# Tuning a minibinder against a cyclophilin-like protein

The target is a cyclophilin-like domain-containing protein from Bacteroidota.

Target sequence: MKYLITTIVMLVSLSLSMSSCGKDNEQKITSESTDNDGQTDNPTGSKMKVTIGTAVFTATFNSNAAATAFKARLPVTLNMTELNGNEKYFDLPVALPANASNPGTIHTGDLLLYGSNTLVLFYKTFSTSYSYTRIARVDNPAGLVAALGSGNATVKFELQ

Starting binder: DIQEFFEEVREEFREIEKEFAKDLKEAKKSGLKKEVKSYYKMQFRQLQFQVQQKYEELDPDGENSEELFSIAKEYQDRFNKVLAQ

Folding the sequences together gives this model.
């Protein structure tokens, strides 16, 4: 028990000297121009298409300022980083208007904001003691885990 | 044993906050502020995950969930203050 928590602290101390693995996320927002021809006339804007490789999912936006701000930035394609075996995340270059609260239970397919600029796509269901701002949720997450894979994942978000 | 766990959790959160504050101060001088923030955000989120996992092993009925929420809120707020610098 103590050993596992202590190991994490040691990794934090050592990893500072290894700042070379700090991948700058600027390159991960490079596909903005390639997908505009696929845009349909979707008047609702309440739905989002999430594409991972050949897999396509539909998500529903929450009604809040952060979700609205993220929606206004679509389409985007993000190279999201694996963390903790339950999420892929991406540090957005611009802060969103966060209003964080404890969701109690995170669900597979939840798209949440950590802090003001870290977009997190969760692919497991679990209880949490930590605070997030809700952005969207994948309506039917069947196949999401397989589509995301075990490492980093390229995820395309666009209005449906 | 749950109180010993919570003391260990507080120690771990304090240590990562201290290291972050120190390295961020140096990064402002060297122009690496963004990289240090990104790194420590990732590390803090890994620590949060491990804390939650260990808590659920020790207290599967969640009888101490209010104390964990209090610790989580305190240290998430403290970390966010450093992040805002």
């Amino acid at each position: 028990m103590k050993y596992l928590i202590t190991t994490i602290v040691m990794l934090v101390s050592l990893s500072l000297s290894m700042s070379s693995c700090g991948k700058d996320n600027e390159q991960k927002i490079t596909s903005e121009s390639t997908d505009n021809d696929g845009q349909t006339d979707n008047p609702t804007g309440s739905k989002m298409k999430v594409t991972i490789g050949t897999a396509v999912f539909t998500a529903t936006f929450n009604s809040n300022a952060a979700a609205t701000a993220f929606k206004a930035r679509l389409p985007v394609t993000l190279n999201m980083t694996e963390l903790n075996g339950n999420e892929k995340y991406f540090d957005l270059p611009v802060a969103l208007p966060a209003n964080a609260s404890n969701p109690g239970t995170i669900h597979t397919g939840d798209l949440l904001l950590y802090g003001s600029n870290t977009l997190v796509l969760f692919y497991k269901t679990f209880s949490t003691s930590y605070s997030y701002t809700r952005i969207a949720r994948v309506d039917n997450p069947a196949g999401l885990v397989a589509a995301l894979g075990s490492g980093n994942a390229t995820v395309k978000f666009e209005l449906q | 044993d749950i109180q010993e766990f919570f003391e260990e959790v507080r120690e771990e959160f304090r240590e990562i906050e201290k290291e972050f504050a120190k390295d961020l101060k140096e990064a402002k001088k060297s122009g690496l502020k963004k990289e240090v923030k990104s790194y420590y955000k990732m590390q803090f989120r890994q620590l949060q995950f491990q804390v939650q996992q260990k808590y659920e092993e020790l207290d599967p009925d969640g009888e101490n969930s209010e104390e964990l929420f209090s610790i989580a809120k305190e240290y998430q707020d403290r970390f966010n203050k450093v992040l805002a610098q």

Every structure and every change in binding described here is a computer prediction, with nothing measured in the lab.

## The first helix and the target's N-terminus

Q: What happens if the binder's first helix takes phenylalanine 5 to leucine and glutamate 8 to proline? Both original residues rest against target Ile5, and Glu8 also meets target Lys2.

A: Predicted affinity is much lower, so the starting design remains the baseline. Neither new residue holds a steady contact, and the binder shifts. Proline may disrupt the helix, though its effect cannot be separated from the leucine's.

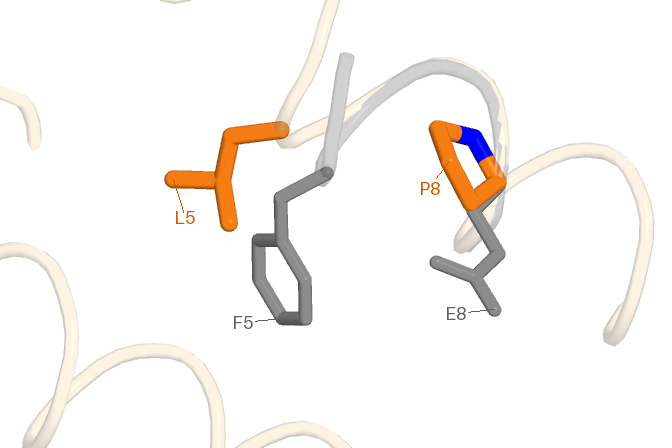
Phenylalanine 5 to leucine and glutamate 8 to proline, with the old binder overlaid on the new pose; old side chains are gray, new ones orange and target residues blue, though none is near enough to appear here. These views use one predicted model apiece and draw its polar contacts as dashes; the text counts only contacts that most of the models share.

## The second helix and its neighbor

Q: How does the second helix respond to arginine 45 to lysine with phenylalanine 49 to asparagine? Arg45 forms a salt bridge with target Glu87, leans on target Tyr114, and hydrogen-bonds to target Tyr132 and, through its backbone, Asn84. Phe49 lies against target Asn84 and Asn86.

A: The pair is predicted to be severely damaging, and the binder cannot be placed reliably. Lysine keeps the charge but probably cannot reproduce arginine's spread of hydrogen bonds. Losing the aromatic ring may also contribute.

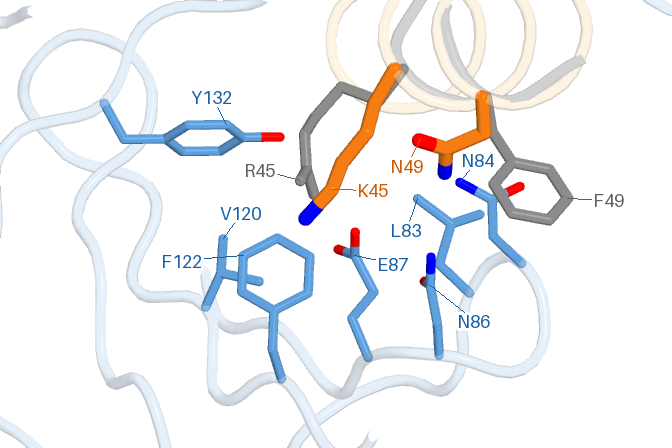
Arginine 45 to lysine and phenylalanine 49 to asparagine, overlaid on the earlier pose near target Asn84, Asn86, Glu87 and Tyr132.

Q: What about methionine 42 to tryptophan, in the same helix? Met42 only grazes target Leu83 and Tyr89.

A: This candidate has far lower predicted affinity. Trp42 does settle against target Leu83, so the contacts alone do not explain the loss. Its rigid double ring may be too bulky here.

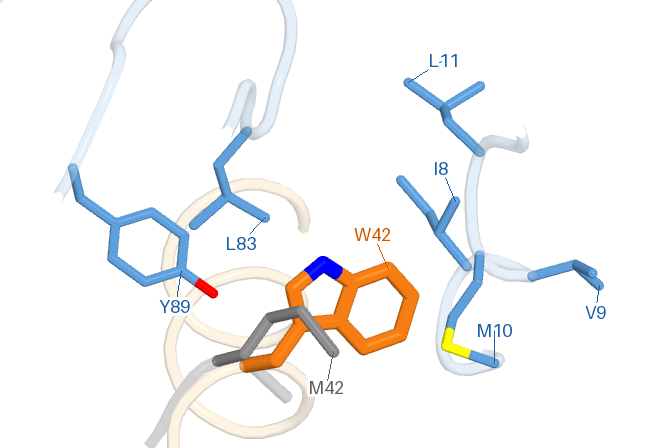
Methionine 42 to tryptophan, with target Met10, Leu83 and Tyr89.

Q: What comes of glutamine 48 to histidine plus leucine 58 to alanine, both in the second helix? Gln48 hydrogen-bonds to target Tyr114 and lies against target Tyr130, to which its backbone also bonds. Leu58 has no regular target partner.

A: Predicted affinity is again much lower. His48 touches target Ser129 and Tyr130 without either hydrogen bond, and as the binder moves, its Arg45 loses the bond to target Tyr132. The ring may fit poorly, or Ala58 may weaken the binder's own packing.

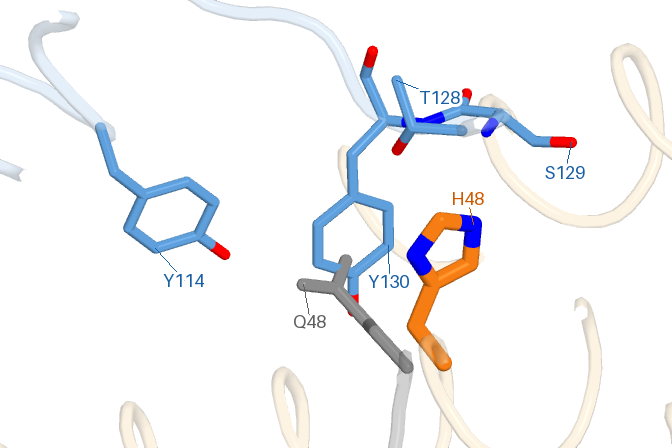
Glutamine 48 to histidine, with target Tyr114, Ser129 and Tyr130.

Q: Back on the first helix, what does glutamate 4 to aspartate do? Glu4 makes a salt bridge with target Lys2.

A: The mutation is predicted to be tolerated, with no real gain, and is not kept. The pose shifts and the shorter Asp4 has no lasting partner, suggesting that the salt bridge contributes little.

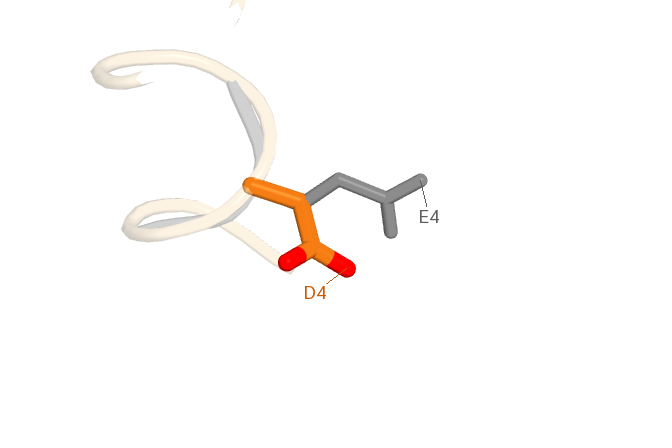
Glutamate 4 to aspartate, with the old binder overlaid on the new pose.

Q: How do glutamine 46 to lysine and glutamine 48 to serine fare? These second-helix residues contact target Leu83 and the target's Tyr114 and Tyr130 pair, respectively.

A: Predicted affinity is about unchanged, and the baseline stays. Lys46 still meets target Leu83. Ser48 loses the bond to target Tyr114 but keeps the packing and backbone bond with Tyr130, while binder Phe44 now reaches target Tyr114. Preserving that backbone bond may be what counts at position 48.

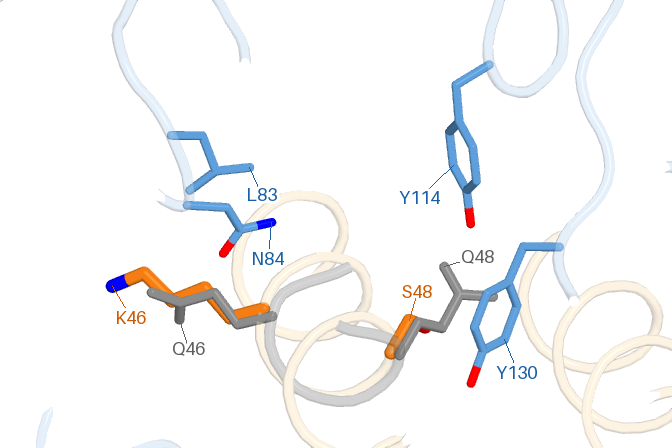
Glutamine 46 to lysine and glutamine 48 to serine, with target Leu83, Tyr114 and Tyr130.

## The target's Ser129 loop and the wider binding face

Q: In the third helix, what follows from phenylalanine 69 to lysine and lysine 73 to glutamine? Phe69 just brushes target Ser129, and Lys73 has no stable contact.

A: Predicted affinity is higher, and this candidate becomes the baseline. In an adjusted pose, Lys69 lies against target Asn102 and Ser129, and Gln73 hydrogen-bonds to target Ser131. Flexible polar side chains plausibly suit this polar surface, but neither mutation can be credited alone.

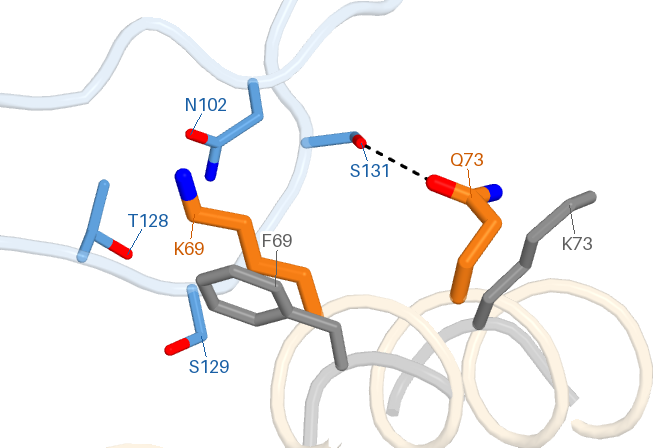
Phenylalanine 69 to lysine and lysine 73 to glutamine, with target Asn102, Ser129 and Ser131.

Q: What if the second helix takes tyrosine 40 to methionine and arginine 45 to valine? Tyr40 has no consistent partner, while Arg45 engages target Leu83, Asn84, Glu87, Tyr114 and Tyr132.

A: The combination is predicted to be highly damaging, and no trustworthy pose emerges. Valine lacks arginine's reach and charge, a likely cause, although Met40 could share the blame.

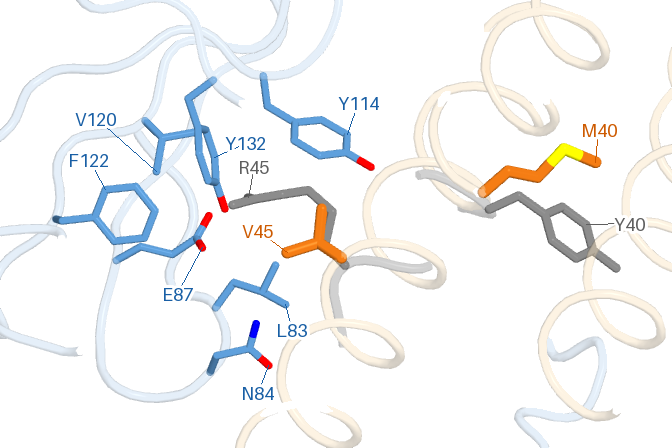
Tyrosine 40 to methionine and arginine 45 to valine, overlaid on the earlier pose near target Glu87, Tyr114 and Tyr132.

Q: And glutamine 52 to phenylalanine, further along that helix? Gln52 sits against target Ser127 and Thr128 and hydrogen-bonds to both the backbone and side chain of target Ser129.

A: Predicted affinity is far lower, with the binder's placement left uncertain. Phenylalanine cannot supply the amide's hydrogen bonds, which probably anchor this loop.

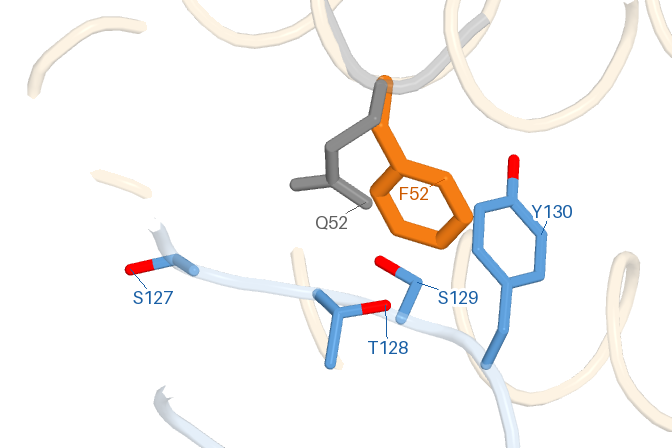
Glutamine 52 to phenylalanine, overlaid on the earlier pose beside target Ser127, Thr128 and Ser129.

Q: What is the effect of phenylalanine 5 to aspartate with glutamine 73 to alanine? In this baseline, Phe5 on the first helix has no steady target partner, and Gln73 on the third bonds to target Ser131.

A: Predicted affinity is lower. The binder shifts, and neither new residue keeps hold of the target. Losing the Ser131 hydrogen bond is a plausible reason, though replacing a hydrophobic ring with a charge may also unsettle the binder.

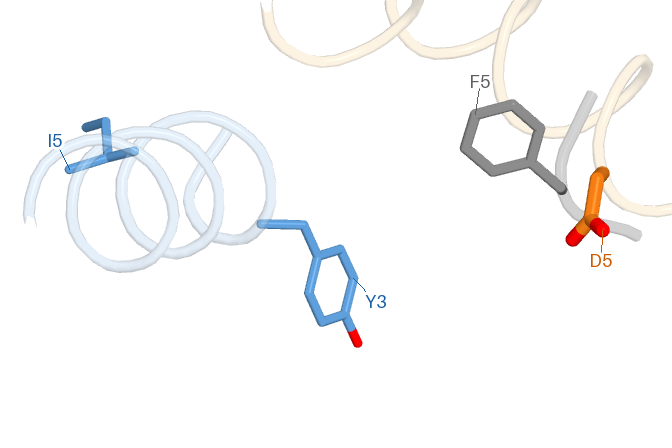
Phenylalanine 5 to aspartate, with target Tyr3 and Ile5.

Q: What does glutamine 43 to phenylalanine do? Gln43, on the second helix, touches target Ile8.

A: It is predicted to be tolerated, but is not carried forward. The binder shifts, and Phe43 nestles against target Met10, Leu11 and Leu14. The ring matches these hydrophobic neighbors chemically, yet the new contacts bring no clear benefit.

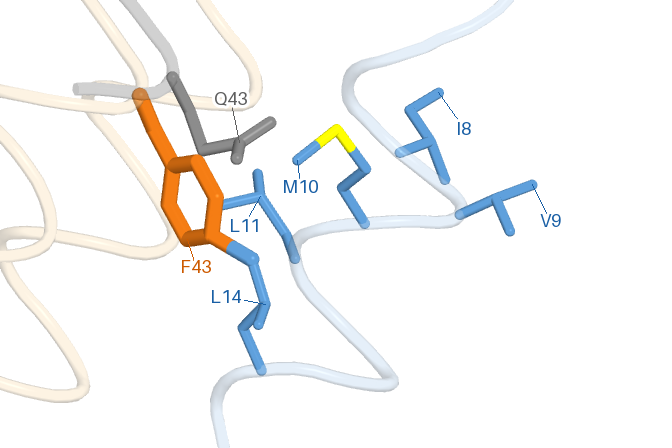
Glutamine 43 to phenylalanine, with target Ile8, Met10, Leu11 and Leu14.

Q: How does glutamine 48 to arginine fare alone? In this baseline, Gln48 packs against and hydrogen-bonds with target Tyr114 and Tyr130.

A: The mutation is predicted to be strongly damaging, and it yields no dependable pose. Alongside the histidine and serine candidates, this suggests limited room beside the two tyrosines, though charge may matter too.

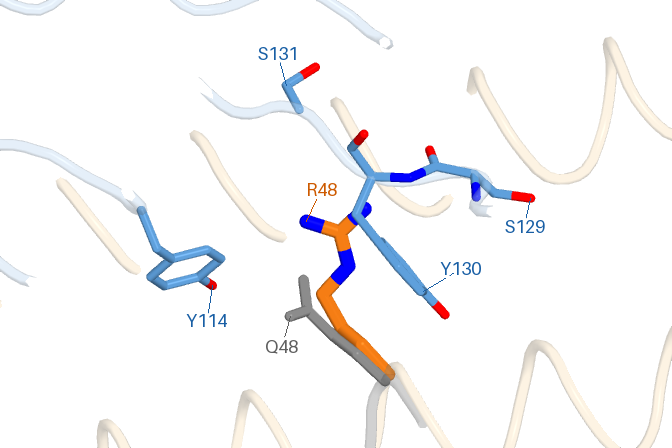
Glutamine 48 to arginine, overlaid on the earlier pose near target Tyr114 and Tyr130.

Q: What about leucine 68 to methionine, in the third helix? Leu68 rests on target Ser129.

A: This mutation is predicted to be advantageous and joins the baseline. The pose changes, and Met68 only skims target Ser129 and Tyr130, so the contacts do not account for the gain. A more flexible chain may let the helix settle better.

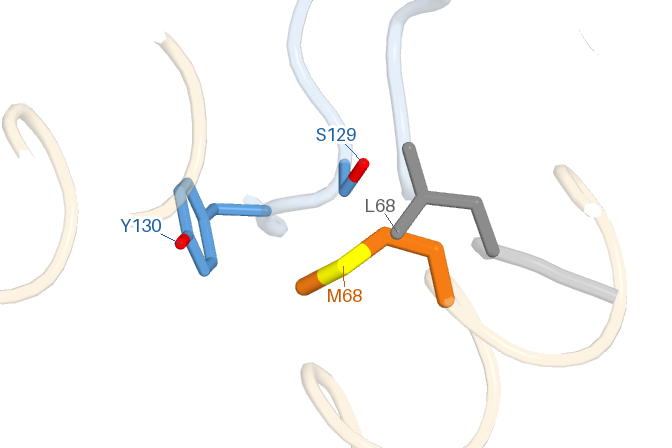
Leucine 68 to methionine, with target Ser129 and Tyr130.

## The target's strands and adjoining loops

Q: What happens with isoleucine 16 to valine in the binder's first helix and leucine 83 to glutamate in its third? Neither original residue contacts the target consistently.

A: Predicted affinity is higher, and both mutations enter the baseline. Val16 has no steady partner, and binder Glu83 just reaches target Asn117. As the pose shifts, binder Lys41 gains contact with target Tyr114, and binder Gln76 with target Tyr130. The benefit may be indirect, and cannot be assigned to either mutation.

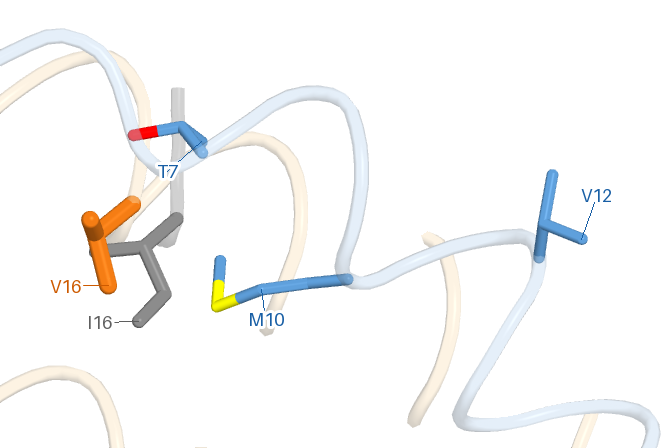
Isoleucine 16 to valine, with target Thr7, Met10 and Val12.

Q: How do methionine 42 to lysine and lysine 69 to leucine compare with that baseline? Met42 lightly touches target Leu83 and Tyr89 from the second helix, while Lys69 meets target Asn102 and Ser129 from the third.

A: Predicted affinity is much the same, so neither is kept. Lys42 lies against target Leu83 and Leu69 retains only target Ser129, while binder Gln73 and Gln76 lose contacts with that loop. New contacts near the target's N-terminus may offset the losses.

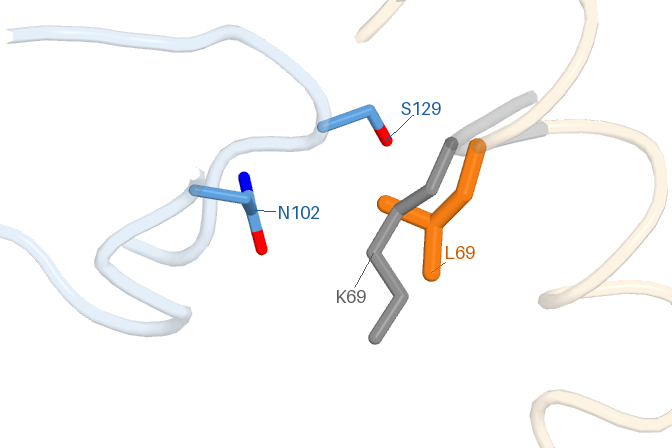
Lysine 69 to leucine, with target Asn102 and Ser129.

Q: What follows from glutamate 56 to leucine and alanine 72 to proline? Glu56, in the second helix, grazes target Ser127. Ala72, in the third, sits against target Ser129 and Tyr130.

A: The pair is predicted to be severely damaging, leaving the binder without a credible position. Proline probably distorts the helix where it meets the loop, although an effect of Leu56 cannot be excluded.

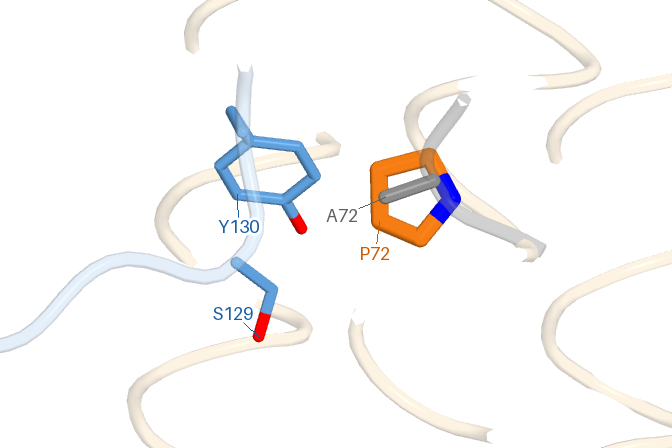
Alanine 72 to proline, overlaid on the earlier pose beside target Ser129 and Tyr130.

Q: What about valine 16 to phenylalanine with lysine 41 to glutamate? Val16 has no regular target contact. Lys41, in the second helix, leans on target Tyr114 and hydrogen-bonds to target Asn117 and Thr118.

A: Predicted affinity is far lower, and the pose is unreliable. Glu41 may be repelled by target Asp91, which pairs with Lys41 in the starting design. The bulkier Phe16 could also contribute.

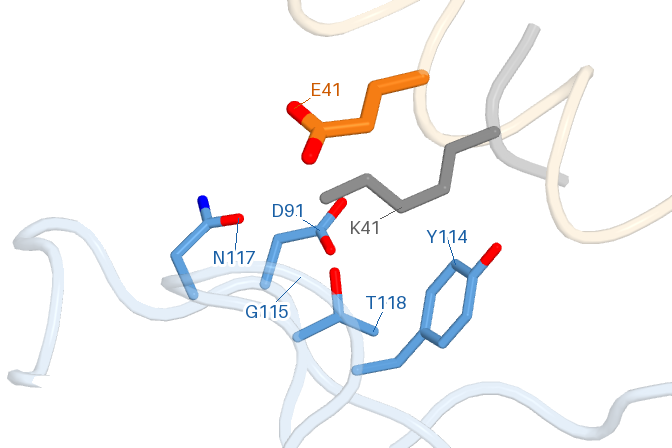
Lysine 41 to glutamate, with target Asp91, Tyr114, Asn117 and Thr118.

## The whole interface

The best design carries isoleucine 16 to valine, leucine 68 to methionine, phenylalanine 69 to lysine, lysine 73 to glutamine and leucine 83 to glutamate. Its predicted affinity is far higher than the starting binder's, and its interface is modelled with confidence.

Final binder: DIQEFFEEVREEFREVEKEFAKDLKEAKKSGLKKEVKSYYKMQFRQLQFQVQQKYEELDPDGENSEEMKSIAQEYQDRFNKVEAQ

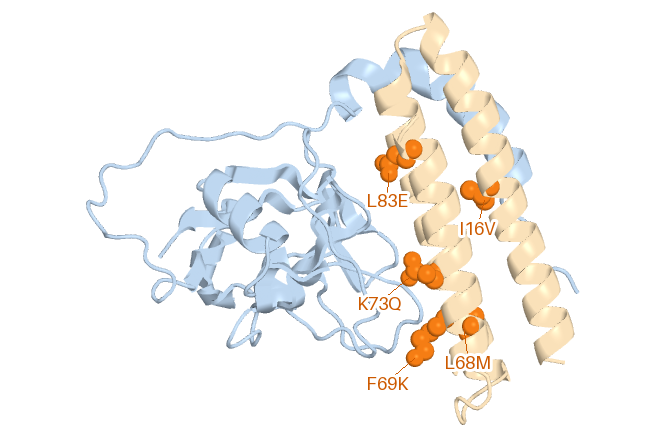
The final complex, with the target in pale blue, the binder in pale orange and the mutated side chains as orange spheres.

The predictions favor a largely polar second helix: Lys41 beside target Asn117 and Thr118, Arg45 reaching target Glu87 and Tyr132, and Gln52 offering its amide to target Ser129. Binder position 48 appears to need a modest, uncharged polar side chain, glutamine or perhaps serine, beside target Tyr114 and Tyr130.

On the third helix, they favor a flexible Met68, a small Ala72, and the polar pair Lys69 and Gln73 along the target's Ser129 to Ser131 loop. Binder Val16 and Glu83 are favored together, despite little direct contact.

They argue against proline within the helices, bulky rings at binder positions 42 and 52, arginine at 48, a negative charge at 41 and replacing Arg45, though several of these lessons come from paired mutations. Extra hydrophobic contact with the target's N-terminal segment brings no clear predicted gain.